The target was a glyoxalase/fosfomycin resistance/dioxygenase domain-containing protein from Gammaproteobacteria.

Target sequence: MLNPFHLSFVVPDKEEAKRFYLDILGCSIGRDNPTWFDILFYGHQITIHQASDKMQAFQIDHFGPILSKEEWLSVLKVCKLNDVEFAANSLIKNEGTEDESGKFLIKDPSGNTLEFKYYLDFERTVG

Starting nanobody, numbered sequentially: QVQLQESGGGLVQAGGSLRLSCAASGSIPDLNVRGWYRQAPGKQRELVAAINSRGSPRYANSVKGRFTISRDNAANTVYLQMNSLKPEDTAVYYCNVKQLNENLEVIDYWGQGTQVTVSS

Structure prediction before any mutation:
């Protein structure tokens, strides 16, 4: 049984972020308040806050889920069709072997970098 | 193979309205983006509006608040409602479908275009 991870960050425009995570990436909304909202982000919770004079936006280096290959491909296709900005194009390493893995990095509209990965042998790599 | 049929273009006075329609035939995968582009004489073709498979629209800044894109999946048709038209909106409007090929490359299908002319 996995315990969901929680992440929180501040963005310049909460409504723009909401459109990206809900409408482009297809995440489900959780709690929704005037100054912050939750998304269900691939089984985890992210809380996104509206920047204000007392709460400034900050940048996390990068974050993102480790997915099955099937889910990873699905997200990649969505990103390509919706003209999402890629920070790094998709790369599959050791394709066809037990050590196969893949990654790509995208930018959200707030400048955060998201990394989507898969490992073909998930349990060996992440335990 | 996708074929696109545009309709609804024409001549209209400034401040008026037009509704463009684009019916698609052929096989379109569930994951696609439908859109409208326009090209004025001497200018590059530019995005006007797009709508993804989830129904989420996107607009060029120059048309926000005046134009509305929508899709009818049962009729395989996308619409562009154009209100408060300006002479600057005069262009050939092209319907577009974006989809992915087997190599995950974006493929664009285009209609033949419909002329919209806005007189002062």
């Amino acid at each position: 049984m996995l315990n969901p991870f929680h992440l929180s960050f501040v963005v310049p425009d909460k409504e723009e972020a909401k459109r990206f995570y809900l409408d482009i990436l297809g995440c489900s909304i959780g709690r929704d308040n005037p100054t912050w909202f939750d998304i269900l982000f691939y089984g985890h919770q992210i809380t996104i806050h509206q920047a204000s004079d007392k709460m400034q936006a900050f940048q996390i280096d990068h974050f993102g889920p480790i997915l099955s290959k099937e889910e990873w491909l699905s997200v990649l296709k969505v990103c390509k069709l919706n003209d999402v900005e890629f920070a790094a194009n998709s790369l599959i390493k050791n394709e066809g072997t037990e050590d196969e893995s893949g990654k790509f990095l995208i930018k959200d509209p707030s400048g955060n970098t998201l990394e989507f990965k898969y490992y073909l042998d998930f349990e060996r790599t992440v335990g | 193979q996708v074929q696109l049929q545009e309709s609804g273009g024409g001549l209209v006075q400034a401040g008026g309205s037009l509704r463009l329609s684009c019916a698609a035939s052929g096989s379109i995968p569930d994951l696609n983006v439908r859109g409208w582009y326009r090209q004025a004489p001497g200018k590059q073709r530019e995005l006007v509006a797009a709508i993804n498979s989830r129904g989420s629209p996107r607009y060029a800044n120059s048309v926000k608040g005046r134009f509305t894109i929508s899709r009818d999946n049962a009729a395989n048709t996308v619409y562009l409602q154009m209100n408060s038209l300006k002479p600057e909106d005069t262009a050939v409007y092209y319907c577009n479908v974006k989809q992915l090929n087997e190599n995950l490359e974006v493929i664009d299908y285009w209609g033949q275009g419909t002329q919209v002319t806005v007189s002062s």

Nothing was tested at the bench, so all structures and effects on binding are model predictions.

The first step changed the binder's Leu31 to Ile in CDR1 and Ser56 to His in CDR2. Against the starting design, its predicted binding was judged worse. Leu31 had rested on the target's Lys77, Val78 and Leu81, and Ser56 against its Asp23. The variant could not be placed reliably, leaving it unclear whether the altered branching or the bulkier ring mattered.

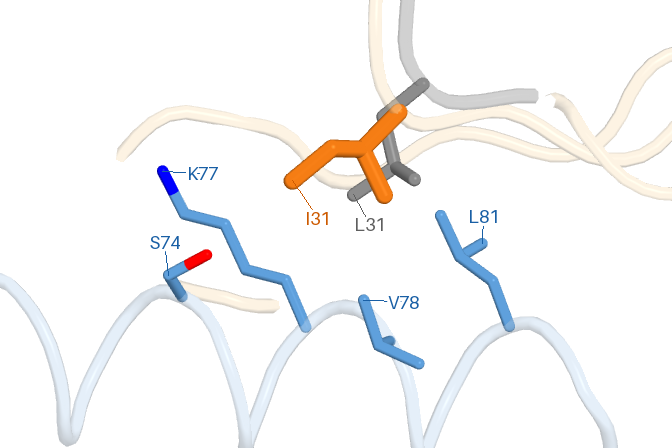
Leu31 to Ile near Ser74, Lys77, Val78 and Leu81, with the old side chain gray, the new one orange and target residues blue. Only one of the repeated predictions is pictured each time, with dashes for its possible hydrogen bonds; the description keeps to bonds found in a majority of the models.

Asn52 to Lys in CDR2, with Gln99 to Phe in CDR3, gave a predicted loss of binding. Asn52 had hydrogen-bonded to the target's Asn82, while Gln99 only grazed Leu81. No dependable complex emerged, though a long lysine might struggle to reproduce a short amide's bond.

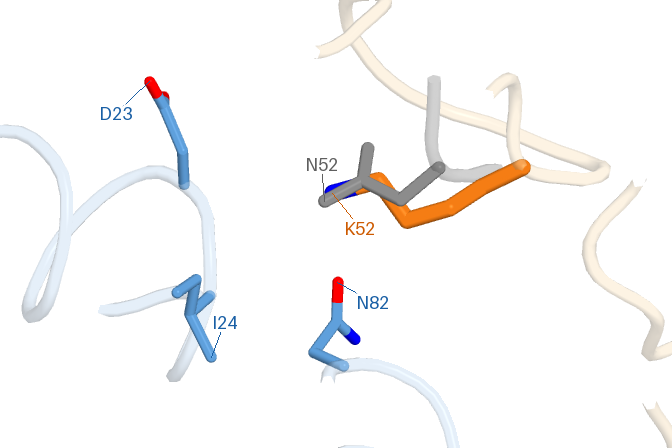
Asn52 to Lys near the target's Asp23, Ile24 and Asn82.

Ser56 to Asn, with Leu100 to Gly in CDR3, was likely a setback. The binding mode became uncertain. Glycine removed a side chain that had covered the target's Lys77 and Leu81, a plausible cost, although the asparagine may have contributed.

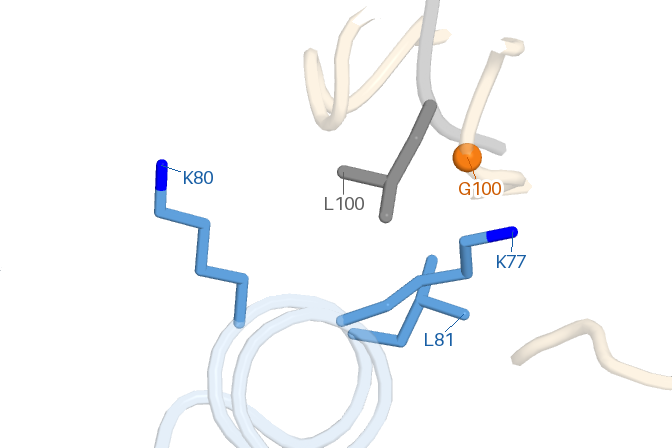
Leu100 to Gly near the target's Lys77, Lys80 and Leu81.

The variant combining Ser56 to Thr with Leu104 to Arg in CDR3 was also computed to bind worse. Leu104 had leaned on the target's Lys77 and made a backbone hydrogen bond to Lys80. Arginine could be repelled by those lysines, but the new arrangement was unresolved and the mutations could not be separated.

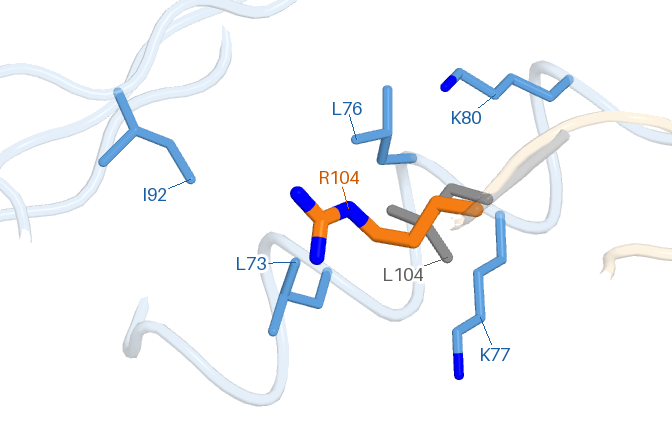
Leu104 to Arg near the target's Leu73, Leu76, Lys77, Lys80 and Ile92.

The outcome of Arg54 to Leu and Gly55 to Asp, both in CDR2, was a predicted gain in binding. Arg54 had only skimmed the target's Leu22, Asp23 and Gly26, whereas leucine settled against Asp23, and the binder's Ser56 gained a hydrogen bond to that aspartate. Asp55, like the glycine, made no lasting contact. The pair may have seated the loop more closely, and this design became the running best.

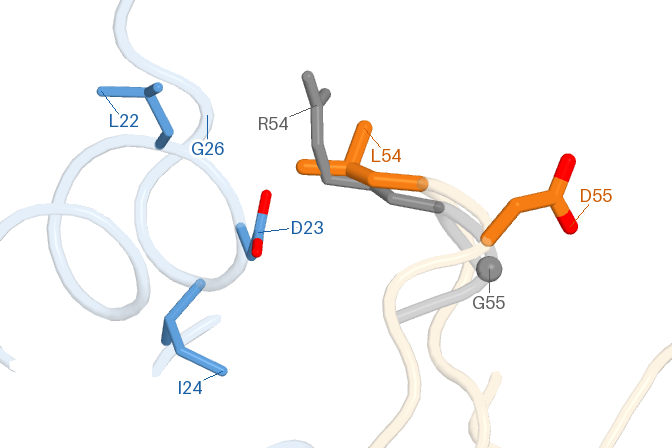
Arg54 to Leu and Gly55 to Asp near the target's Leu22, Asp23, Ile24 and Gly26.

Leu100 to Ile, made alone, was likely an improvement. Isoleucine kept the contacts with the target's Lys77 and Leu81 and also reached Lys80. Lysine has a long hydrocarbon stem, and branching nearer the backbone apparently fitted these stems better. Although Ser56 lost its hydrogen bond to Asp23, the mutation was carried forward.

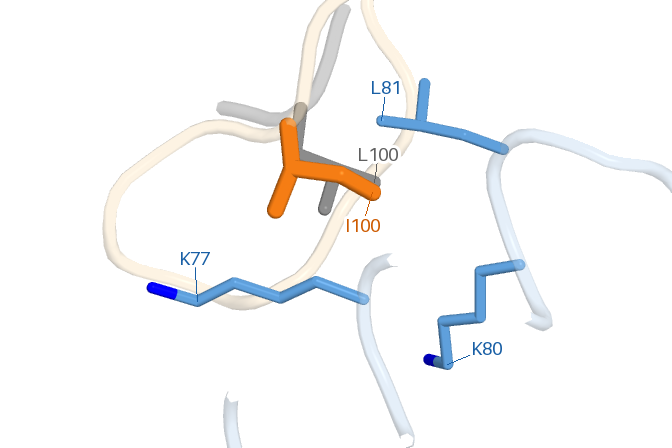
Leu100 to Ile near the target's Lys77, Lys80 and Leu81.

Lys98 to Ile in CDR3 was scored against the running best, and its predicted binding was far worse. Lys98 had merely brushed the target's Leu81, so the contacts did not explain why the variant found no settled orientation. The lysine may have supported the loop's shape.

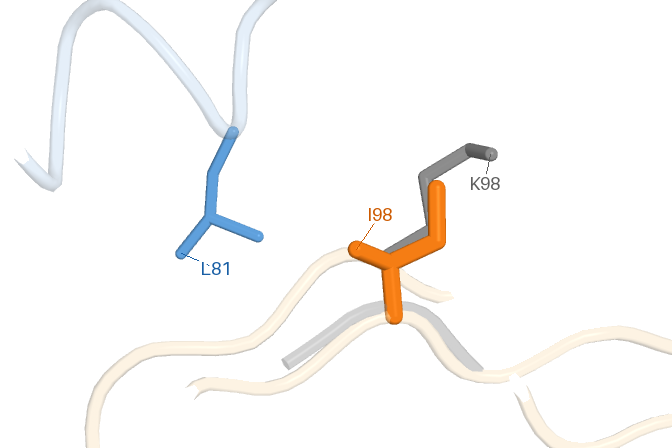
Lys98 to Ile near the target's Leu81, with the variant laid onto the earlier design's pose.

Leu31 to Glu with Leu104 to Tyr brought a large predicted loss of binding. Leu31 had lain on the target's Lys77, Val78 and Leu81, and Leu104 by then touched Leu73 as well as Lys77. The model offered no trustworthy placement. A charge on that greasy surface or a bulky ring at its edge could each have been responsible.

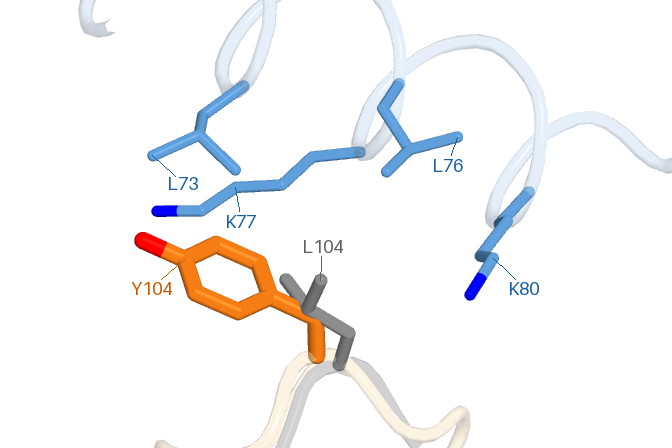
Leu104 to Tyr near the target's Leu73, Leu76, Lys77 and Lys80.

Leu104 to Ser alone was likely a major setback. The backbone bond to the target's Lys80 required no particular side chain in principle, yet the complex became ill-defined. Serine was presumably too small and polar to cover Leu73 and the stem of Lys77. Together with the arginine and tyrosine variants, this suggested a preference for a medium-sized aliphatic residue.

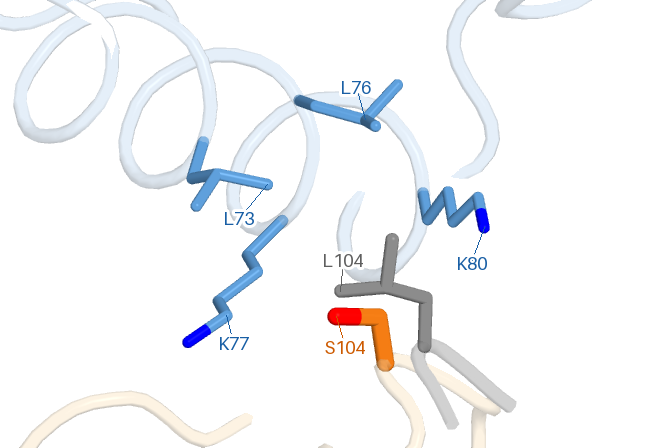
Leu104 to Ser near the target's Leu73, Leu76, Lys77 and Lys80.

The next step paired Leu54 to Met with Arg58 to Phe in CDR2, and binding was predicted to be much worse. Leu54 had sat against the target's Asp23, and Arg58 had formed a salt bridge with Asp83. Phenylalanine could not make that bridge, but without a credible structure the blame could not be assigned.

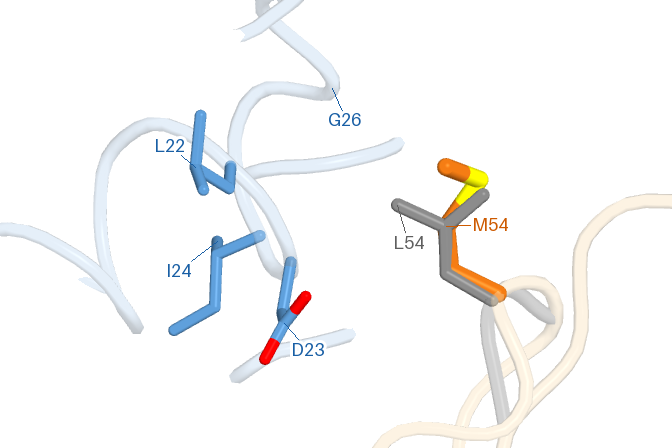
Leu54 to Met near the target's Leu22, Asp23, Ile24 and Gly26.

The outcome of Arg58 to Tyr with Ile100 to Val was no real change in predicted binding. Tyrosine gave up the bridge to the target's Asp83 and found no stable partner, while the shorter valine held Lys77 and Leu81 but missed Lys80. The binder's Leu31 also left Leu81, and Leu104 lost its backbone bond. The contacts did not explain why this cost so little, but the bridge appeared dispensable. The running best was kept.

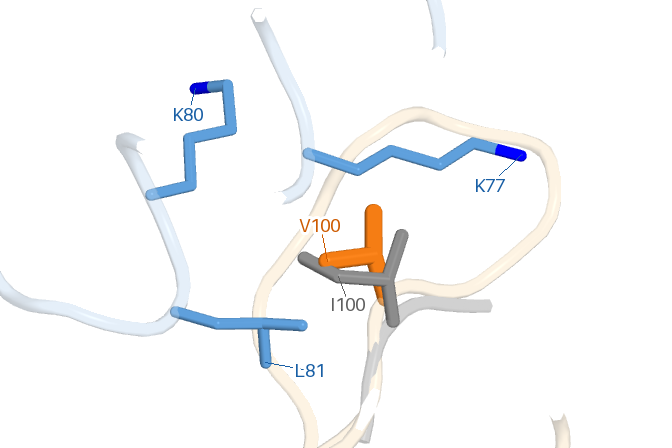
Ile100 to Val near the target's Lys77, Lys80 and Leu81.

Asn32 to Ser in CDR1, with Ser56 to Asp, was likely a severe setback. Asn32 had hardly reached the target's Leu81, whereas Ser56 lay directly against Asp23. Repulsion between neighbouring carboxylates was a reasonable suspect, though the variant's position was too uncertain to confirm it.

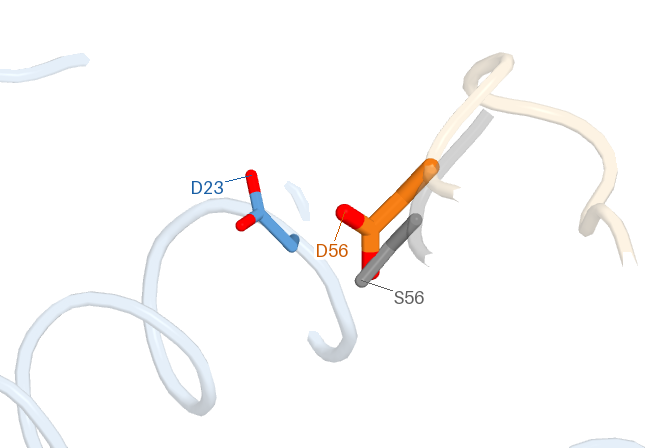
Ser56 to Asp beside the target's Asp23.

The variant with Ser53 to Thr and Ser56 to Val, both in CDR2, was predicted to bind better. Ser53 had made no persistent contact, but threonine, offering both a methyl and a hydroxyl, met the target's Leu81 and hydrogen-bonded to Asn82. Valine stayed against Asp23. The new contacts may have outweighed the loss of the Asn52 hydrogen bond, the Arg58 salt bridge and Leu31's contact with Leu81. Neither mutation was tested alone, and both entered the running best.

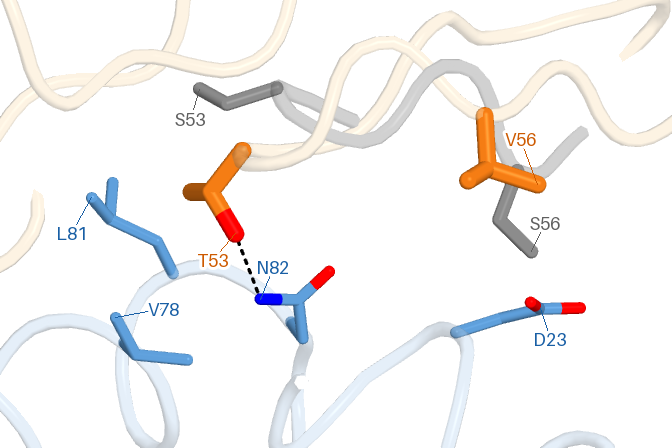
Ser53 to Thr and Ser56 to Val near the target's Asp23, Val78, Leu81 and Asn82.

Leu54 to Tyr, with Val106 to Tyr in CDR3, gave a steep loss of predicted binding. Leu54 had contacted the target's Asp23, and Val106 its Lys80. No convincing complex was found, and either tyrosine might have been hard to accommodate.

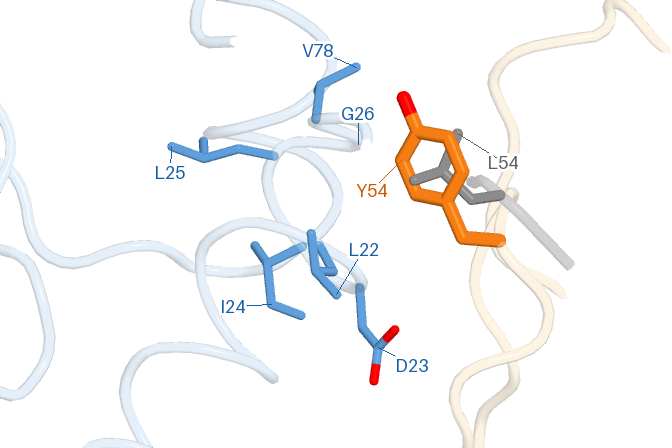
Leu54 to Tyr near the target's Leu22 to Gly26 stretch and Val78.

Leu54 to Phe with Gln99 to Met was likely an improvement, and both were kept. Where leucine had touched the target's Asp23, the ring spread over Ile24, Leu25, Gly26 and Val78, a largely nonpolar patch. Met99, like the glutamine, only grazed Leu81, while the binder's Asn52 and Thr53 drew against Asn82, Thr53 adding a backbone hydrogen bond. The ring seemed the likelier contributor, though it was not isolated. The earlier tyrosine variant may have suffered from its extra hydroxyl or from the accompanying mutation at 106.

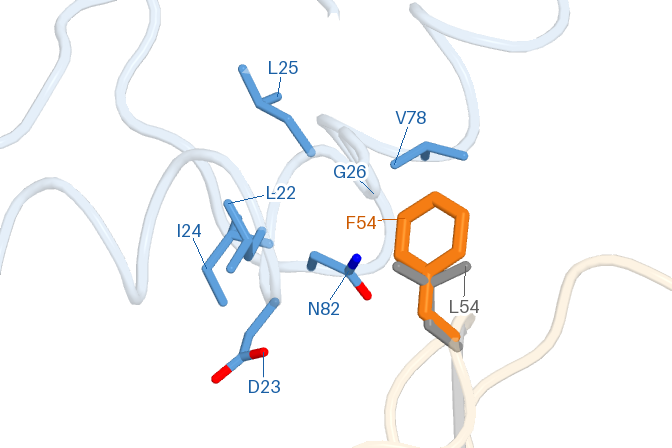
Leu54 to Phe near the target's Leu22 to Gly26 stretch, Val78 and Asn82.

That design was the overall best, predicted to bind far better than the start through a confidently modelled interface. It carried Thr53, Phe54, Asp55, Val56, Met99 and Ile100.

Final sequence: QVQLQESGGGLVQAGGSLRLSCAASGSIPDLNVRGWYRQAPGKQRELVAAINTFDVPRYANSVKGRFTISRDNAANTVYLQMNSLKPEDTAVYYCNVKMINENLEVIDYWGQGTQVTVSS

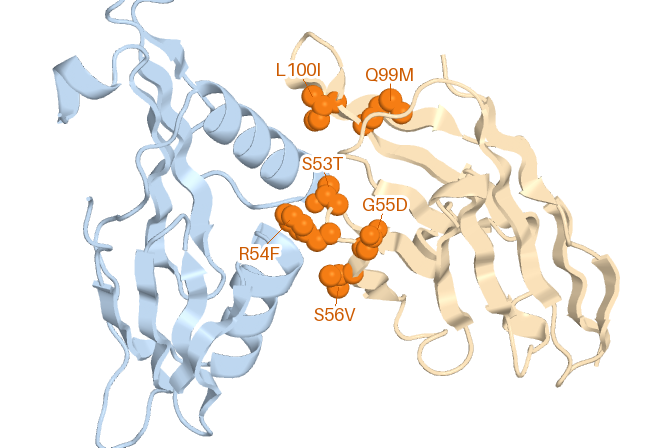
The final complex, with the target pale blue, the binder pale orange and side chains that differ from the start as orange spheres.

For this target, the predictions favor nonpolar cover along the helix from Leu73 to Asn82. That means Leu31 on the target's Lys77 and Val78, Val33 on Leu81, Ile100 across Lys77, Lys80 and Leu81, Leu104 on Leu73 with a backbone bond to Lys80, and Val106 on Lys80. In CDR2 they favor phenylalanine at 54 for the patch around the target's Ile24, threonine at 53 for Leu81 and Asn82, and a small neutral residue such as valine at 56 beside Asp23. The binder's Asn52 ended up bonded to the backbone of Asp23, and Arg58 regained its seemingly optional salt bridge to Asp83.

The clearest changes to avoid are serine at binder position 104 and isoleucine at 98, each predicted to be very costly alone. On weaker evidence from paired mutations, the predictions also discourage charge at 31, 52, 56 or 104, glycine at 100, and tyrosine at 54, 104 or 106.